# Mutating a nanobody against a Pseudomonas DUF7693 protein

The target is a DUF7693 domain-containing protein from Pseudomonas.

Target sequence: MAAHSSQVGSVSENTAAELSAREVCQVLREVTFERRMMTKESQASWDEIYAGYFVVSVEGWRISIYNDCDTLDYCEECISSDGRRWSFDSGDRFGTDPIALLSTWQHQTLERLLKAL

Starting nanobody, numbered sequentially along the chain: EVQLVESGGRLVRTGGSLRLSCAASGRSLSDLPNGWFRQAPGKEREVVAAISRRKGSTWHADFVKGRFTISRDNAKNTVYLQMNSLKPEDTAVYYCAAGHVISAGGDADYWGQGTQVTVSS

Co-folded model of the target and the binder:
């Protein structure tokens, strides 16, 4: 007399929590609509950076954004307020960049707000 | 970890031209912003030019616009500074730099040892 039971399954698959590019984009959209406050964490102002990353905080989220010679280019990394992380995977592939998901108006508005910090 | 080695500095006459090179090892320069800085005796180091990692956009300080051009050859992992119409006030040690940011405050992560440029009248 045999019962079939195979309970597999167990463990294990708690891979590290991931933050999606769409979640990061949504936070940035809320900044462009002035629904969330963004503050500067970098020492230099946006206009003092000739090439490189500019770091901001949005209500506990830490977001590193690339300044390409005074132009808003892409998001390099983001850590959510609950500790989840997204990072840019460079190359010509279509890794989705939160900045690339913004509308034209949102992109321009975010760039203006970054420049004003 | 990145190592940067500059070369090409020498004595030239006013009005002359010179090309500086900075070879990198350990990491691709196309993965980081790069820049050229200079420091004359008794003066603070100042940024001369920068080039961005992704698009290769360039920036040049006003005191060198039209005369100096930064460029990068990714296949040789080398960044260059073409210097034309040299003036005595261009005399300085020129430093190659790379890092996550090239800014007015000189925040670059990696620096070369420098190469001397001297412009005589």
């Amino acid at each position: 007399m045999a019962a079939h039971s195979s309970q597999v399954g167990s463990v294990s698959e708690n891979t590290a929590a991931e933050l999606s590019a769409r979640e990061v984009c949504q936070v940035l959209r809320e900044v462009t609509f002035e629904r969330r406050m963004m503050t500067k964490e970098s020492q230099a102002s946006w206009d003092e950076i000739y090439a490189g990353y500019f770091v901001v905080s949005v209500e506990g989220w830490r977001i590193s954004i690339y300044n390409d010679c005074d132009t808003l280019d892409y998001c390099e990394e983001c850590i959510s307020s609950d500790g989840r992380r997204w990072s840019f995977d460079s190359g010509d592939r279509f890794g989705t960049d939160p900045i690339a998901l913004l509308s034209t108006w949102q992109h321009q508005t975010l760039e203006r707000l970054l420049k004003a910090l | 970890e990145v190592q940067l080695v500059e070369s090409g500095g020498r004595l030239v006459r006013t009005g002359g031209s010179l090309r500086l090179s900075c070879a990198a090892s350990g990491r691709s320069l196309s993965d980081l912003p790069n820049g050229w800085f200079r420091q004359a005796p008794g003066k603070e180091r100042e940024v001369v030019a920068a080039i961005s990692r992704r698009k290769g956009s360039t920036w040049h300080a006003d005191f060198v616009k039209g005369r100096f051009t930064i460029s990068r050859d990714n296949a040789k992992n080398t960044v260059y500074l073409q210097m034309n119409s040299l003036k005595p006030e261009d005399t300085a040690v020129y430093y190659c730099a790379a890092g996550h940011v090239i800014s007015a405050g000189g925040d670059a992560d990696y620096w070369g040892q420098g190469t001397q440029v001297t412009v005589s009248s």

All structures and effects described here come from computer predictions of the binding interface, not from measurements.

1. The mutation V101D, in CDR3 of the starting nanobody, is predicted to destabilize the complex. The valine rests against target I49 and G52, a nonpolar patch. With aspartate there, the nanobody cannot be placed reliably, so the new contacts are unknown. A likely cause is the cost of pulling a carboxylate out of water with nothing to balance its charge. The starting sequence remains the working design.

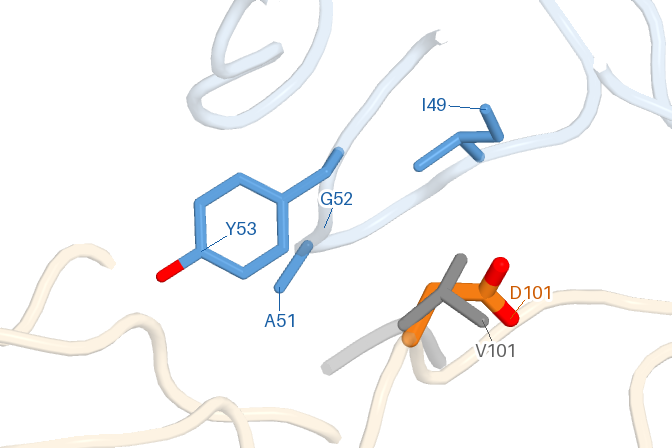
V101D near target I49, A51, G52 and Y53, with the old side chain in gray, the new one in orange and the target residues in blue. The close-ups each come from a single predicted structure, whose polar contacts are dashed; the text goes by what most predictions agree on, which may be fewer bonds.

2. With K55R in CDR2 and A104P in CDR3, computed binding goes down. Binder K55 only grazes target D68 and D73, whereas A104 lies against target Y50 and shares a main-chain hydrogen bond with target E48. The mutant has no dependable binding geometry. Proline lacks an amide hydrogen and restricts the backbone, which makes it the more plausible culprit, but the two mutations are not tested separately. Neither is kept.

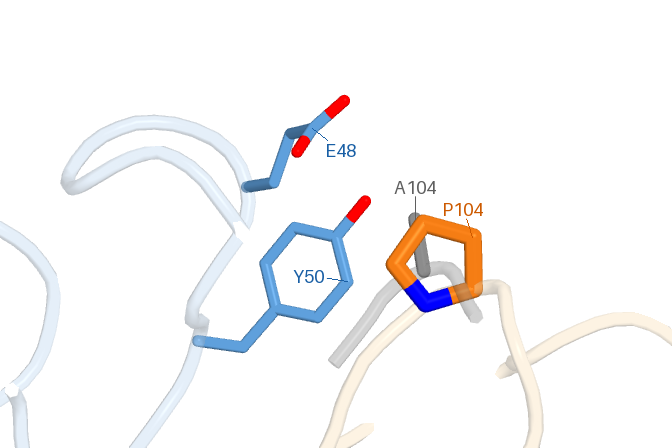
A104P beside target E48 and Y50, with the mutant laid onto the earlier design's pose.

3. The CDR2 pair S52T and R54G is predicted to be deleterious. Binder S52 sits against target Y66 and hydrogen-bonds to D68, while binder R54 forms a salt bridge with target D73 and leans on Y74. How the mutant docks is uncertain. The extra methyl group of threonine may crowd a snug polar site, and glycine both removes a side chain and loosens the loop. Either could account for the loss, and both are dropped.

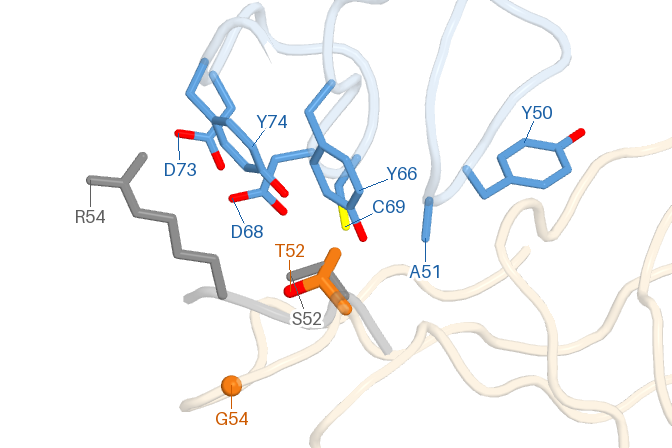
S52T and R54G among target Y66, D68, D73 and Y74.

4. Combining K55T in CDR2 with H100Q in CDR3 is predicted to be neutral. Threonine gains a hydrogen bond to target D68, which the lysine hardly reaches. Glutamine behaves like the histidine, lying against target Y53 and pairing with its backbone. Main-chain hydrogen bonds can survive a change of side chain, which may explain the tolerance at binder position 100. The added hydrogen bond brings no net gain for the pair, so the working design stays as it is.

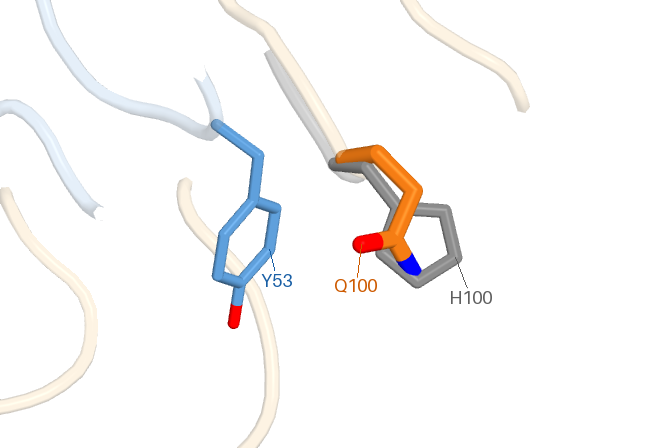
H100Q next to target Y53.

5. Computed binding falls sharply with P33K in CDR1. The compact proline ring nestles against target A51 and Y66, both on strands. Lysine is long, flexible and charged, and no trustworthy arrangement of the complex emerges with it. This largely nonpolar spot probably offers neither room for the chain nor a partner for its charge. Proline stays.

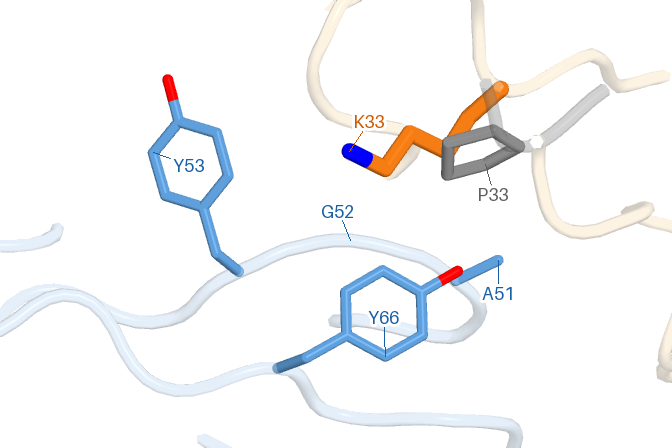
P33K facing target A51, G52, Y53 and Y66.

6. S57W, in CDR2, is predicted to destabilize the complex. The serine hydroxyl forms a hydrogen bond with target D68, the same aspartate that binder S52 engages. The mutant's placement is too uncertain to assign contacts. Tryptophan removes the hydroxyl and brings a bulky ring toward an acidic group that seems better served by small hydrogen-bond donors. The mutation is discarded.

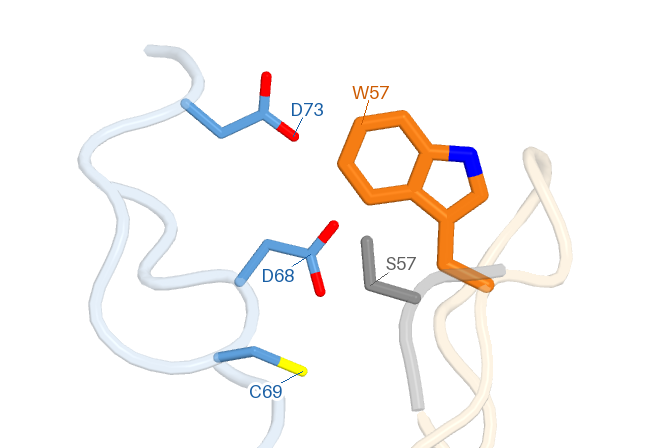
S57W near target D68, C69 and D73.

7. With the neighbouring CDR3 mutations H100E and V101M, computed binding goes up. Glutamate keeps the main-chain hydrogen bond to target Y53, although in this model it loses the histidine's close fit against that residue. Methionine touches target I49, where valine touches both I49 and G52. These contacts do not explain the gain, and neither mutation can be credited alone. Unlike the earlier aspartate, however, methionine keeps binder position 101 nonpolar, which should suit an isoleucine partner. Both mutations enter the working design.

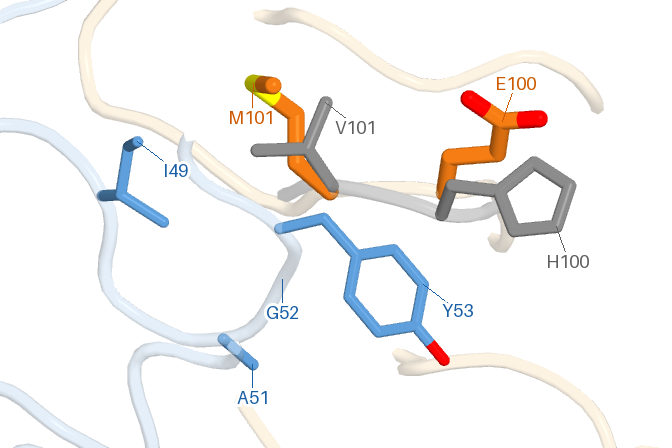
H100E and V101M alongside target I49, A51, G52 and Y53.

8. Together, S52D and R54Y in CDR2 are predicted to be strongly deleterious. In the working design, binder S52 still meets target Y66 and hydrogen-bonds to D68, while binder R54 now lies against target Y74 and F88. The prediction settles on no reliable complex for the mutant. Aspartate would replace a hydrogen-bond donor with a negative charge right beside target D68, so repulsion is a reasonable suspicion, though the rigid tyrosine ring may contribute too. The pair is left behind.

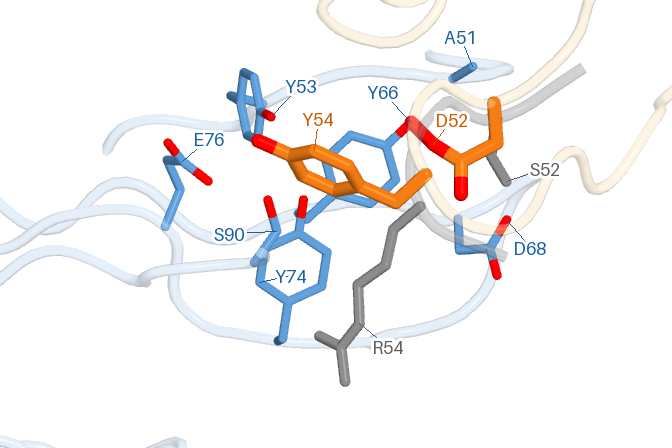
S52D and R54Y with target Y53, Y66, D68, Y74 and E76.

9. R53S, also in CDR2, is predicted to stabilize the complex. The arginine forms a salt bridge with target E76, hydrogen bonds to target Y53 and Y74, and a backbone hydrogen bond to target Y66. Serine retains only the backbone interaction, but adds another hydrogen bond to Y66, and binder P33 gains contact with target G52. Perhaps the smaller residue lets the loops settle closer to the target. Exposed polar contacts can also be worth less than they appear, since they compete with water and immobilize a flexible side chain. R53S is carried forward.

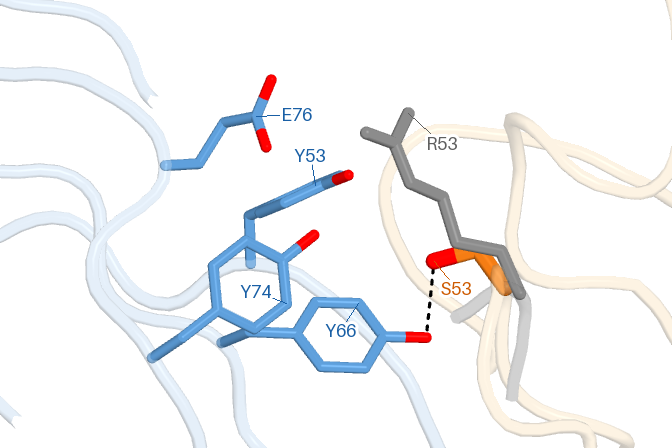
R53S amid target Y53, Y66, Y74 and E76.

10. The CDR3 mutation E100D lowers computed binding. In the current model, glutamate both rests against target Y53 and hydrogen-bonds to its backbone. Aspartate, with the same charge and one methylene fewer, does the same, so the contacts leave the loss unexplained. Even a conservative swap can carry a predicted cost, and glutamate is retained.

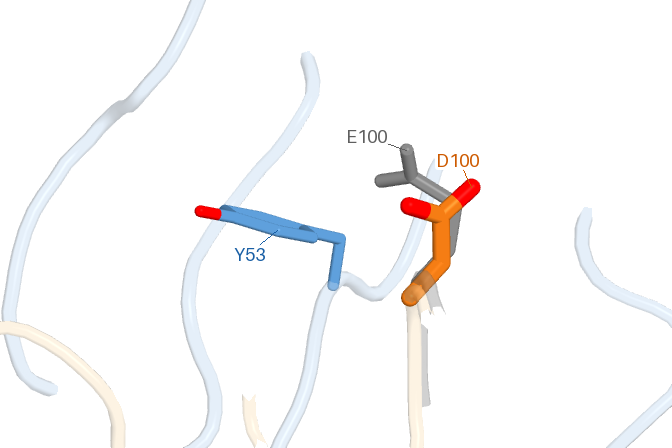
E100D beside target Y53.

11. W59M, in CDR2, is predicted to be strongly beneficial. Tryptophan lies against target Y50, while methionine keeps that contact and also reaches target C69. The surroundings shift as well: binder A50 now meets target Y50, binder A104 loses its contact with that tyrosine, and binder P33 no longer touches target G52. A flexible nonpolar chain may follow this surface better than a broad, rigid indole, letting the nanobody reseat around the tyrosine. W59M joins the working design.

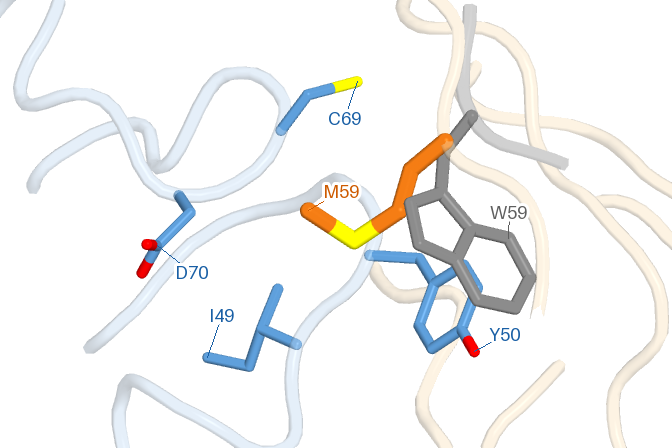
W59M near target I49, Y50, C69 and D70.

12. With K55Y in CDR2, computed binding drops steeply. The lysine, marginal at the start, now lies along target D73 and forms a salt bridge with it. Tyrosine cannot supply that charge, and the mutant's position on the target is unresolved. Threonine is tolerated here in mutant 4, but alongside another mutation and in a design where binder R54 supplies the bridge to D73. The lysine may therefore matter more now, or the aromatic ring may simply be too bulky. K55 is kept.

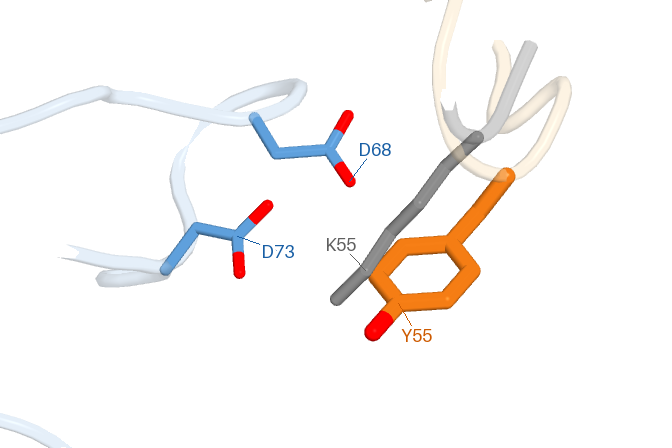
K55Y facing target D68 and D73.

13. G105F, in CDR3, is predicted to be deleterious. Glycine only brushes target E48, whereas phenylalanine presses against it. More contact need not help, because a nonpolar ring is a poor companion for a carboxylate and may screen it from water. The loop may also rely on the backbone freedom of glycine. The working design is unchanged.

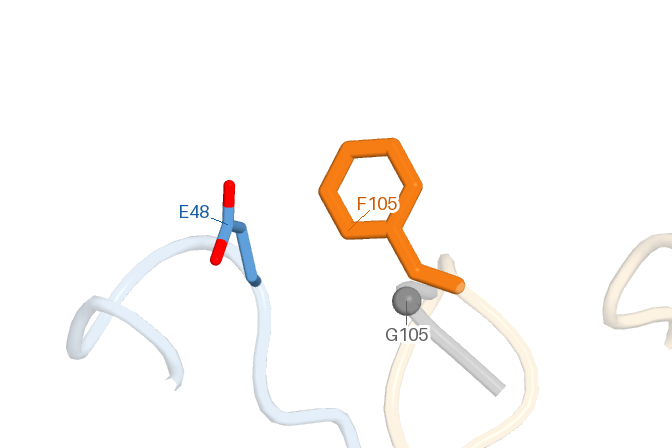
G105F next to target E48.

14. The CDR3 mutation I102K is predicted to destabilize the complex severely. The main chain of binder I102 hydrogen-bonds to the main chain of target Y50 and A51, much as neighbouring strands pair in a sheet. Lysine could in principle make the same bonds, yet the mutant yields no credible docked structure. Isoleucine is β-branched and favors an extended backbone, so it may hold this segment in shape, and a charge may also be unwelcome in these nonpolar surroundings. Isoleucine remains.

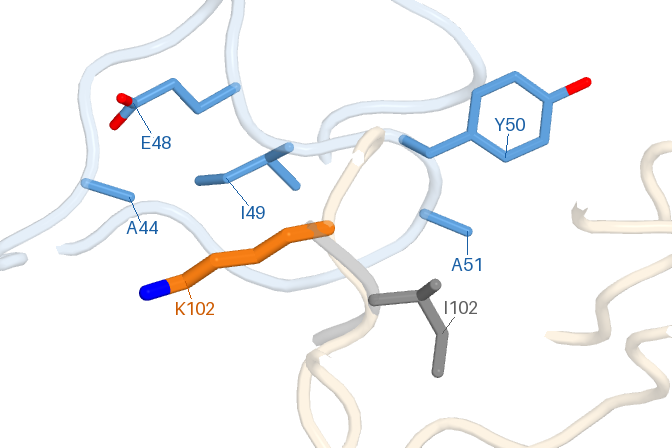
I102K with target A44, E48, I49, Y50 and A51.

15. Computed binding goes down with P33A in CDR1. Proline touches both target A51 and Y66, but alanine reaches only A51. Losing the contact with the aromatic ring is the likely cost. The penalty is milder than with lysine, which suggests that this site accommodates a small nonpolar residue but is filled better by proline. The mutation is not adopted.

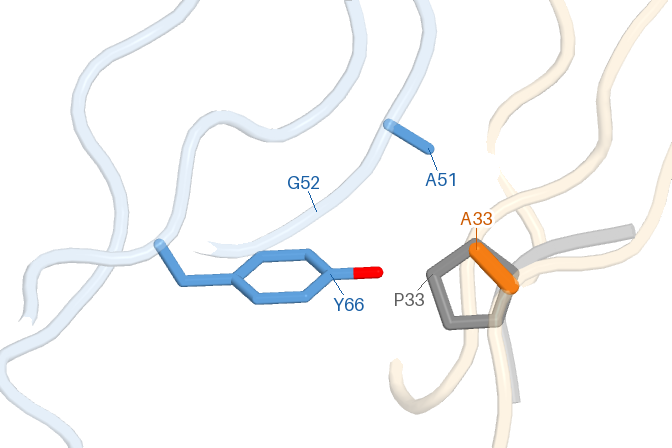
P33A near target A51, G52 and Y66.

16. M59H, in CDR2, is predicted to be deleterious. Histidine meets target Y50 and C69 just as methionine does, so the contact partners alone do not account for the difference. Both histidine and tryptophan fare worse than methionine here, which points to a preference for a pliable nonpolar chain over a rigid ring. Methionine stays.

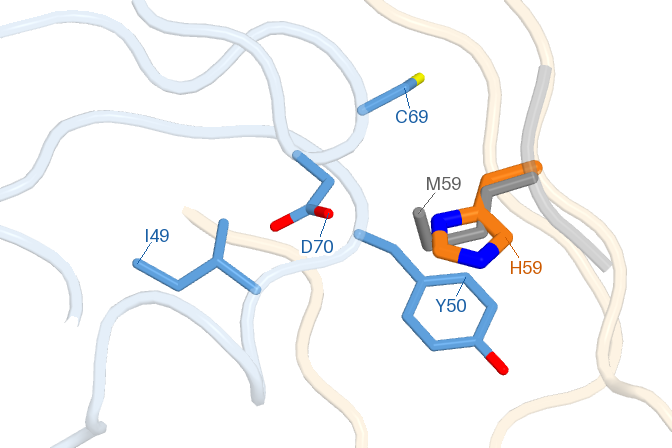
M59H beside target I49, Y50, C69 and D70.

The best design overall is the working design reached with mutant 11, which carries R53S, W59M, H100E and V101M. Its computed binding is far better than that of the starting nanobody, and its interface is predicted with confidence.

Final sequence: EVQLVESGGRLVRTGGSLRLSCAASGRSLSDLPNGWFRQAPGKEREVVAAISSRKGSTMHADFVKGRFTISRDNAKNTVYLQMNSLKPEDTAVYYCAAGEMISAGGDADYWGQGTQVTVSS

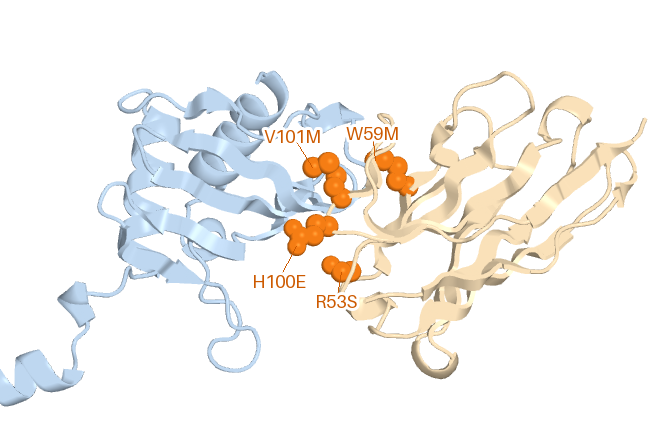
The whole final complex, with the target in pale blue, the binder in pale orange and the side chains that differ from the start as orange spheres.

Against this target, the predictions favor a CDR3 that pairs backbone to backbone, with binder positions 100, 102 and 104 bonded along the target stretch from E48 to Y53. Isoleucine is much preferred to lysine at binder position 102, and position 101 appears to need a nonpolar side chain against target I49. Glutamate at 100 with methionine at 101 is the best combination tried. Elsewhere, the favored nonpolar contacts come from binder P33 against target A51 and Y66, and from binder V47, A50 and a flexible M59 around target Y50, with the methionine extending to target C69.

On the polar side of the site, the predictions favor small hydroxyl-bearing residues in CDR2, with binder S52 and S57 bonding to target D68 and binder S53 to target Y66. A positive charge at binder position 55 complements target D73. The single changes to avoid in the binder are lysine or alanine at 33, aromatic rings at 55, 57, 59 or 105, aspartate at 100 or 101, and lysine at 102. Proline at 104 and replacements at 52 and 54 are also suspect, though the evidence comes only from double mutants.